Mutating a minibinder against centromere protein M

The target was centromere protein M from Sarcopterygii: MATVRPFDKMPMLNAAALLLVGTEESHREQLASAMLKEPKTFEVKIHMAQSLPLPYEREHLRPRFDMVVFLINLHSQLSLSTILASLTQLDVNFFLGKVCFVATGGGQVKHCMVDIATVKKLADTHLSTLLFSEFASEDDVTCTAQRLLQMLKICAGLVPGISALYLGSFMSSTLQTDQF

The starting binder was a 70-residue miniprotein: SPEYDEYERRMREAYERAKAAGLNPVLIWTYPPANEPALPGESEEERLRRLRRPRIWIDPNSPAARAAAQ

Computed backbone of the complex, before any changes:
Amino acid sequence: MATVRPFDKMPMLNAAALLLVGTEESHREQLASAMLKEPKTFEVKIHMAQSLPLPYEREHLRPRFDMVVFLINLHSQLSLSTILASLTQLDVNFFLGKVCFVATGGGQVKHCMVDIATVKKLADTHLSTLLFSEFASEDDVTCTAQRLLQMLKICAGLVPGISALYLGSFMSSTLQTDQF
Amino acid sequence: SPEYDEYERRMREAYERAKAAGLNPVLIWTYPPANEPALPGESEEERLRRLRRPRIWIDPNSPAARAAAQ
């Protein structure tokens, strides 16, 4: 039998699974912590990885992820190259509104090794949302966490009348089309 | 394996204890890189356990966590 099983045996009502992908452990931890601290009306399950693919072992026991977030450190070419390689390992259906890129370090332009235009084009090419967050301010991380929680709720089908397809079909920078 | 089943049982018990204590625990799953080699002397069971470890996260600033830490 599988080595590790989820504690939940049945599909969780009012729950969503998020996969955070990025080379920077500190950024994954800060964002996850901020998301978990936020008041919310649904359960959030956090999975983290440095890159894709995930290990083959017990693949059938993983939850179906509702959303994938790629964390790009603009100060690191390795971060970008790792994300580019990881994108080839992601099921194409995620790009119908279930992917978000979060770029960090843009406020320190002289330290950017990654062209911001490259990241904007990457997000556009993949019909995906792009957010900028410095992770240097608690307020900034909290704001990013709040936006991601809104998107995650939609991607998990927890918002009546709205689906992730709606987000992806418009290439929308808005997280909630009815609110904008 | 019996060792891995025991790990899962202990993790479930720790989660339930934290929940009963009002700490609002959350499980976080961290995956190592897919091509990470086995560590020297590592059994297959140890490797499988390493690849899929859940961990319990508790908000250190929550009132319940602060009370427990007093």
């Amino acid at each position: 039998m599988a080595t590790v099983r989820p504690f939940d045996k049945m599909p969780m009502l009012n729950a969503a699974a998020l996969l955070l992908v990025g080379t920077e452990e500190s950024h994954r931890e800060q964002l996850a912590s901020a998301m978990l601290k936020e008041p919310k009306t649904f359960e959030v399950k956090i999975h983290m990885a440095q890159s894709l693919p995930l290990p083959y072992e017990r693949e059938h026991l993983r939850p179906r992820f509702d959303m994938v977030v790629f964390l790009i450190n603009l100060h690191s070419q390795l971060s970008l190259s790792t994300i580019l390689a990881s994108l080839t390992q992601l099921d194409v259906n995620f790009f119908l509104g279930k992917v978000c890129f979060v770029a960090t370090g843009g406020g320190q332009v002289k330290h950017c090794m990654v062209d911001i235009a490259t990241v904007k084009k990457l997000a556009d090419t993949h019909l995906s949302t792009l957010l900028f967050s410095e992770f240097a301010s608690e307020d900034d991380v909290t704001c990013t966490a709040q936006r991601l929680l809104q998107m995650l709720k939609i991607c998990a089908g927890l918002v009546p009348g709205i689906s992730a397809l709606y987000l992806g079909s418009f290439m929308s920078s808005t997280l909630q089309t009815d609110q904008f | 394996s019996p060792e891995y089943d025991e790990y899962e049982r202990r993790m479930r018990e720790a989660y339930e204890r934290a929940k009963a204590a009002g700490l609002n625990p959350v499980l976080i799953w961290t995956y190592p890189p897919a091509n990470e080699p086995a560590l020297p002397g590592e059994s297959e069971e140890e490797r499988l356990r390493r690849l899929r470890r859940p961990r319990i996260w508790i908000d250190p600033n929550s009132p319940a966590a602060r009370a427990a830490a007093q």

The site centered on a target strand bearing Ile46, His47 and Met48. On one side lay helical residues, including Glu29, Leu36 and Lys37, and on the other a loop running through Pro55, Glu57 and Arg58. The binder's first strand paired with the target strand, while its second helix lay against the loop.

No binder was made or tested; all structures and binding effects were computed. Each mutant was built on the current lead, initially the starting binder, and its mutations were kept only if it became the new lead.

The first mutant had tyrosine in place of Trp29 and arginine in place of Leu39. Trp29 had formed backbone hydrogen bonds with target Ile46 and Met48 and rested on His47; Leu39 had no steady contact. Versus the starting binder, the mutant was predicted to bind better, and it became the current lead. Tyr29 kept the same contacts, Arg39 stayed clear, and binder Arg52 now touched target Leu61. The smaller ring evidently sufficed, though neither mutation could be credited alone.

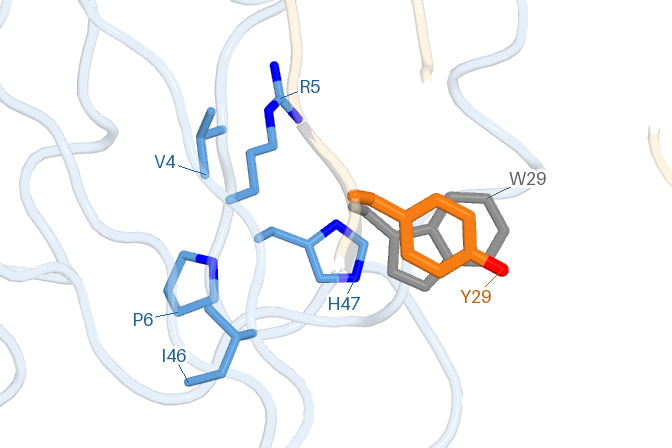
Tyrosine in place of Trp29 near target Ile46 and His47, with the old side chain gray, the new one orange and target residues blue. Here and below, any dashes link polar atoms that lie close in one sampled model; the text follows the consensus of the predictions, so the two can differ.

Next, glutamine replaced Met11, which had no steady contact, and glycine replaced Pro32, which lay against target Pro55. Compared with the current lead, the pair was predicted to enhance affinity, and both were carried forward. Gly32 only grazed Pro55, but binder Ala34 reached target Leu54, while some contacts with Glu57, Leu61 and Arg62 lapsed. A more flexible loop may have settled more easily, although the contacts offered no clear explanation.

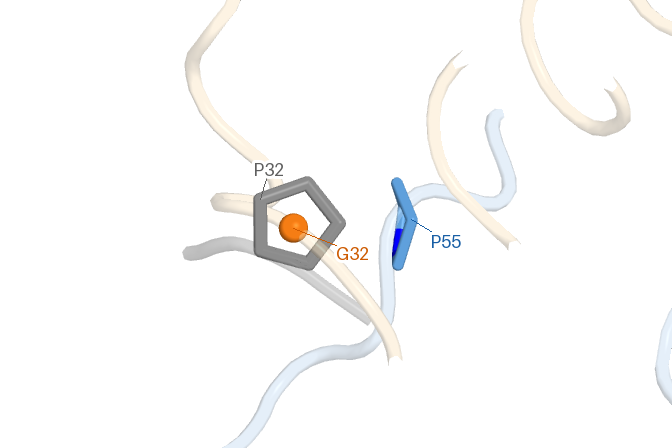
Glycine in place of Pro32, beside target Pro55.

Phenylalanine was then put in place of both Gly32 and Glu44. Gly32 had grazed target Pro55; Glu44 had formed a salt bridge with target Arg58, hydrogen-bonded to the Glu57 backbone and touched Leu61. These mutations were expected to weaken binding greatly. No reliable bound arrangement emerged. Crowding at the loop or loss of the glutamate's polar contacts could have been responsible.

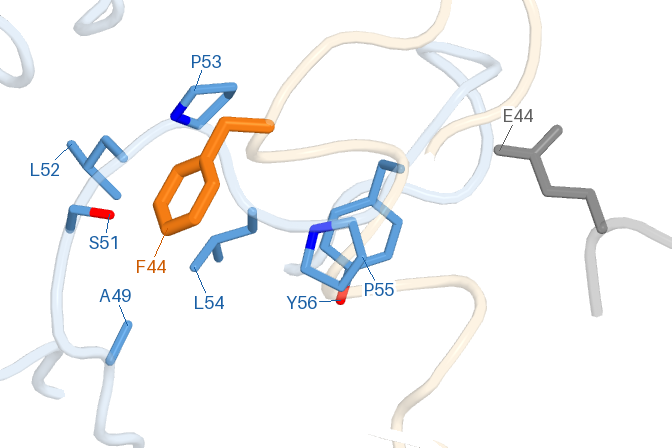
Phenylalanine in place of Glu44, overlaid on the earlier pose, near target Pro53, Leu54, Pro55 and Tyr56.

Another mutant had proline in place of Tyr29, whose backbone paired with target Ile46 and Met48. Introducing it sharply lowered predicted binding, and the binder could not be placed with confidence. Proline lacks an amide hydrogen and fits poorly within a sheet, so it probably broke the strand pairing.

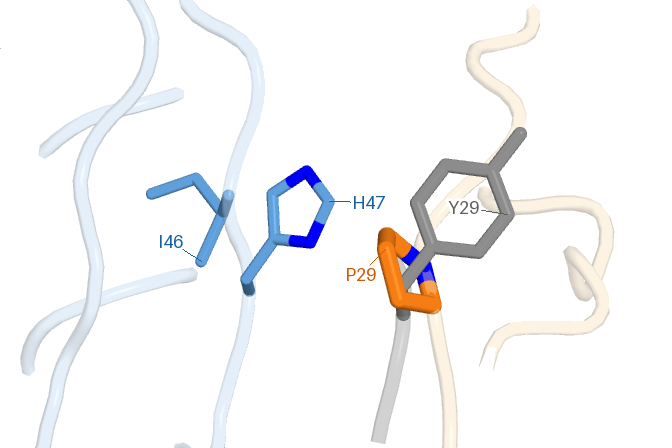
Proline in place of Tyr29, overlaid on the earlier pose, beside target Ile46 and His47.

Isoleucine was tried in place of Arg52, which by then only brushed target Tyr56. Versus the current lead, this mutant bound better in the prediction and took its place. Ile52 packed against target Glu57 and Arg58. Binder Tyr4 and Asp5 also engaged Arg58, by packing and a salt bridge respectively, and Leu48 met Glu57, although Ile28 and Ala34 lost some contacts. Removing a positive charge probably let Arg58 approach, while isoleucine offered a nonpolar surface for the carbon portions of the charged side chains.

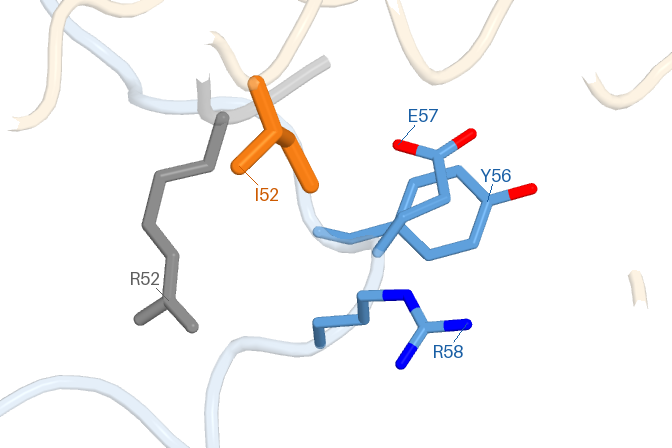
Isoleucine in place of Arg52, with target Tyr56, Glu57 and Arg58.

The next mutant had tyrosine in place of Glu8 and phenylalanine in place of Tyr31. Glu8 had skimmed target Leu61. Tyr31 had hydrogen-bonded to target His47 and the Met48 backbone, and nestled against Leu54, Pro55 and Arg62. Compared with the current lead, the pair was predicted to reduce affinity greatly. Phe31 kept the backbone bond and much of the packing but lost the bond to His47, and Tyr8 made no steady contact. The binder shifted, parting its Arg47 and Ile52 from the target loop. The tyrosine hydroxyl may have fixed the orientation, though its removal was not tested alone.

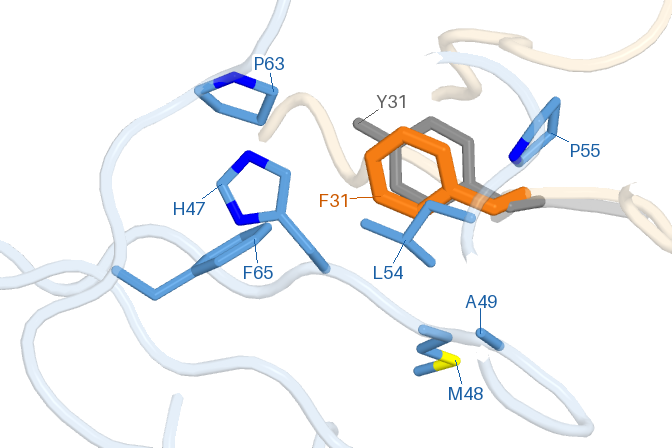
Phenylalanine in place of Tyr31, among target His47, Ala49, Leu54, Pro55 and Pro63.

Arginine then replaced Val26, which packed against target Leu36, and aspartate replaced Asn61, which lightly touched target Lys37. The mutations were expected to leave binding about as it was, and were not kept. Arg26 still lay on Leu36 but approached the like charge of target Lys40, while Asp61 formed a salt bridge with Lys37. The two electrostatic effects may have canceled, or both may have been small.

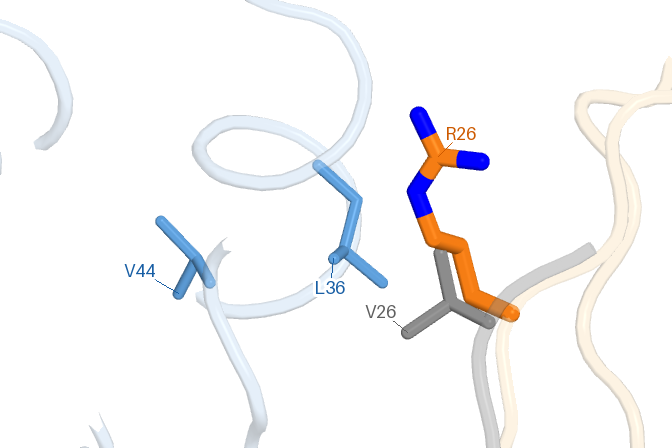
Arginine in place of Val26, near target Leu36 and Val44.

Phenylalanine in place of Ile52 was combined with aspartate in place of Arg55. Ile52 had rested on target Glu57 and Arg58, and Arg55 had formed a salt bridge with target Glu29. Introducing the pair lowered predicted binding by a wide margin. Phe52 kept Arg58 but traded Glu57 for Leu61, and Asp55 had no steady partner. Reversing the charge opposite Glu29 was a plausible cause, though the bulkier ring may have contributed.

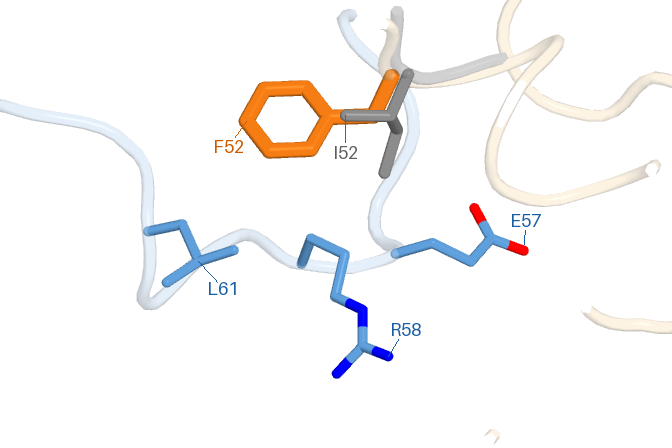
Phenylalanine in place of Ile52, with target Glu57, Arg58 and Leu61.

Leucine next replaced Tyr4, which lay against target Arg58, and glutamate replaced Thr30, which grazed target Met48. Versus the current lead, the mutant was predicted to bind worse. Leu4 still touched Arg58, but binder Asp5 lost its salt bridge there and binder Leu51 left target Pro55. Glu30 packed on Met48 close to target Glu29, so charge repulsion may have added to the cost.

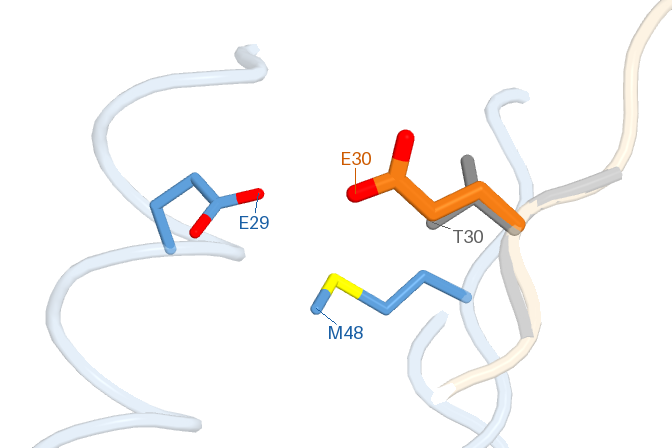
Glutamate in place of Thr30, near target Glu29 and Met48.

Glutamate in place of Tyr4 altered the same contact with target Arg58, this time alone. Compared with the current lead, it was predicted to reduce affinity. Despite its complementary charge, Glu4 merely packed against Arg58, and the salt bridge from binder Asp5 again disappeared. The aromatic ring probably held the arginine where the aspartate could reach it.

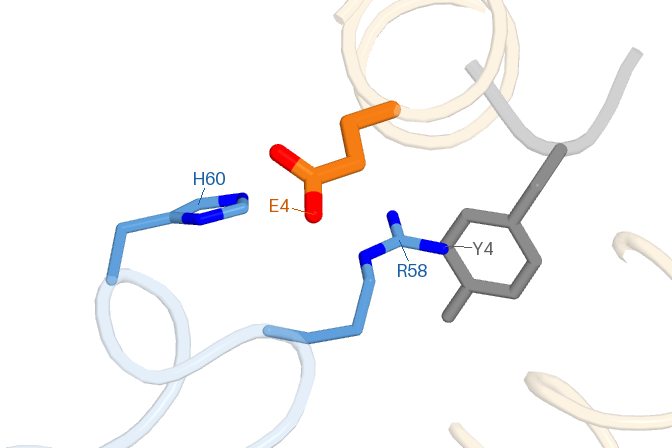
Glutamate in place of Tyr4, with the old binder overlaid on the new pose, near target Arg58 and His60.

Leucine in place of Tyr4 was then paired with alanine in place of Val26, changing residues that touched target Arg58 and Leu36, respectively. The combination was expected to weaken binding severely. Neither new side chain held a steady contact, and the Asp5 salt bridge was lost once more. Alanine was probably too short to cover Leu36, which both valine and arginine had reached, so the binder may have loosened on both flanks.

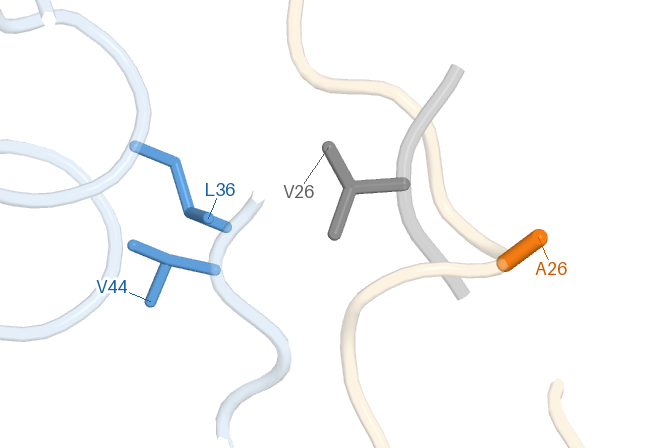
Alanine in place of Val26, near target Leu36 and Val44.

A further mutant had aspartate in place of Asn35, which had no steady contact, and lysine in place of Ile52, which packed against target Glu57 and Arg58. Introducing them caused a large drop in predicted binding. Asp35 found no partner, and Lys52 only brushed target Leu61 and Arg62. Like the original arginine, lysine failed to pack on Glu57 and Arg58, suggesting that a positive charge was unwelcome beside the target's arginines.

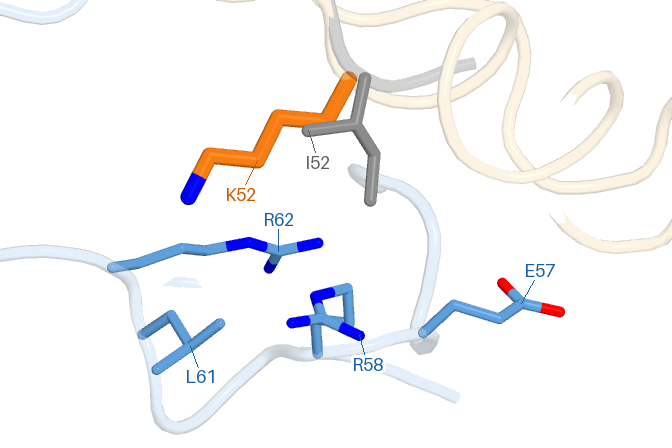
Lysine in place of Ile52, with target Glu57, Arg58, Leu61 and Arg62.

Glutamate then replaced Asp5, the salt-bridge partner of target Arg58, and glutamine replaced Leu48, which leaned on target Glu57. Versus the current lead, this mutant bound worse in the prediction. Gln48 hydrogen-bonded to the backbone of target Tyr56 and Glu57, but Glu5 made no steady contact. Binder Tyr4 left Arg58, and binder Arg47 lost its salt bridge to Glu57. The new hydrogen bonds apparently did not repay those losses.

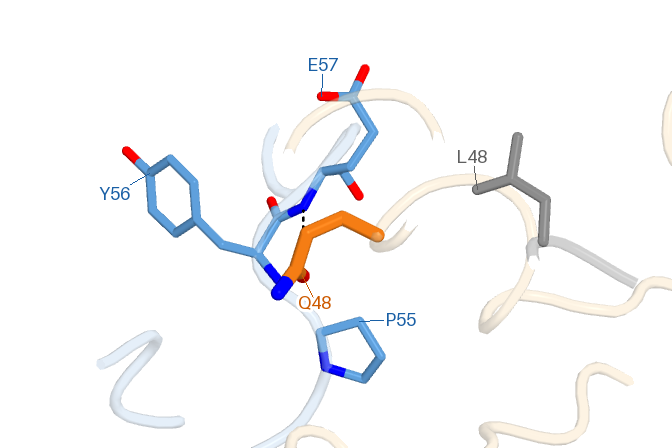
Glutamine in place of Leu48, with the old binder overlaid on the new pose, beside target Pro55, Tyr56 and Glu57.

Isoleucine in place of Tyr29 came with tyrosine in place of Leu51. Tyr29 had paired with the target strand and covered His47, and Leu51 had touched target Pro55. Compared with the current lead, the pair was predicted to reduce affinity. Yet Ile29 preserved the pairing and packing, Tyr51 reached target Glu57 as well as Pro55, and binder Glu8 gained a hydrogen bond to target His60. The contacts did not explain the decline.

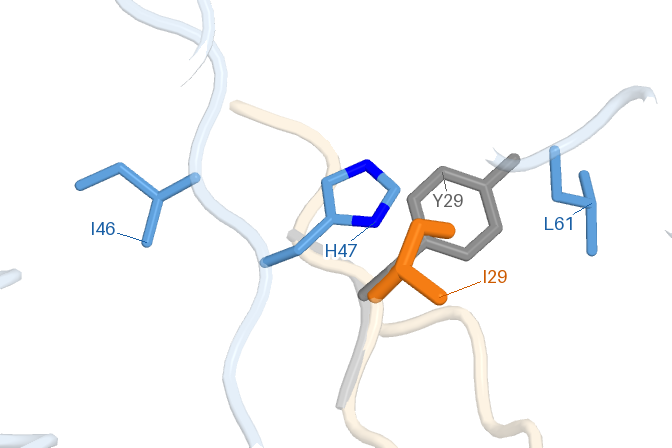
Isoleucine in place of Tyr29, with target Ile46, His47 and Leu61.

Leucine was next put in place of Ala14, a first-helix residue without steady target contact. It was expected to leave binding essentially unchanged, and was not kept. Leu14 also stayed clear of the target, which probably explained the tolerance, although binder Ile28 regained contact with target Ile46.

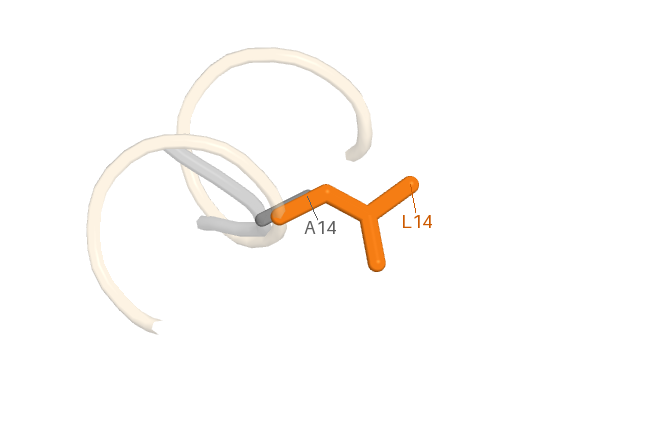
Leucine in place of Ala14, with no target residue close enough to be drawn.

Phenylalanine then replaced Arg47, which formed a salt bridge with target Glu57, and tryptophan replaced Leu48, which packed against that glutamate. Introducing the two rings lowered predicted binding. Trp48 touched target Tyr56 and Glu57, but Phe47 had no steady partner. Extra aromatic surface was apparently a poor substitute for the charge pair.

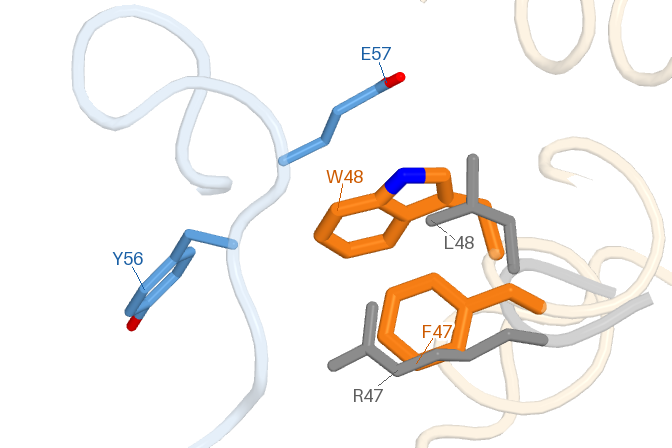
Tryptophan in place of Leu48 and phenylalanine in place of Arg47, near target Tyr56 and Glu57.

Proline in place of Ser1, which grazed target Arg58, was combined with methionine in place of Arg55, the salt-bridge partner of target Glu29. Versus the current lead, the mutant was predicted to bind worse. Neither new residue held a contact, although binder Trp57 gained a hydrogen bond to target Ser33. Both mutants lacking Arg55 had thus lost the bridge and fared worse, suggesting that it mattered, though each carried a second mutation.

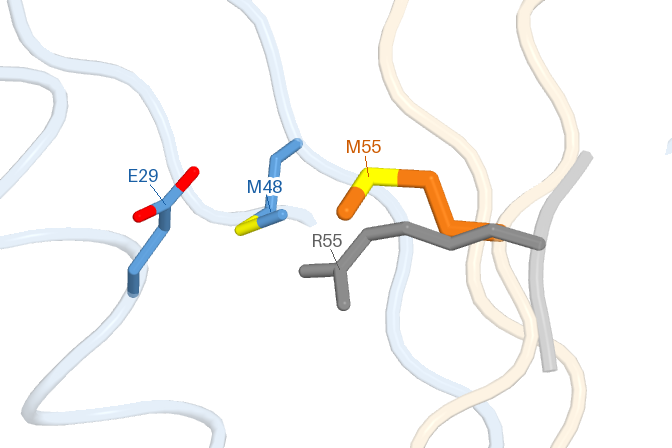
Methionine in place of Arg55, near target Glu29 and Met48.

The best design overall carried Gln11, Tyr29, Gly32, Arg39 and Ile52. It was predicted to bind far better than the starting binder, with a confidently modeled interface.

Its sequence was: SPEYDEYERRQREAYERAKAAGLNPVLIYTYGPANEPARPGESEEERLRRLIRPRIWIDPNSPAARAAAQ

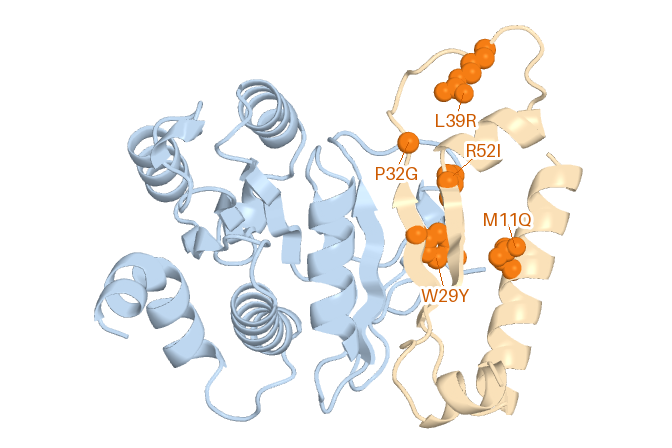
The final complex, with the target pale blue, the binder pale orange and side chains that differ from the start as orange spheres.

The predictions favored a binder strand paired with target Ile46 and Met48, with tyrosine at binder position 29 lying on His47 and tyrosine at 31 hydrogen-bonding to it. Against the target loop, they favored Tyr4 and Asp5 to hold Arg58, Arg47 to pair with Glu57, and aliphatic side chains at 48, 51 and 52. On the other flank, the favored design offered Arg55 to target Glu29 and covered target Leu36 with Val26, Ile28 and Trp57. The predictions argued most directly against proline in the paired strand, glutamate at position 4 and a positive charge at 52. Less certainly, since the mutations came in pairs, they disfavored alanine at 26, acidic residues facing target Glu29, phenylalanine at 31, 32 or 44, and giving up established salt bridges for additional packing.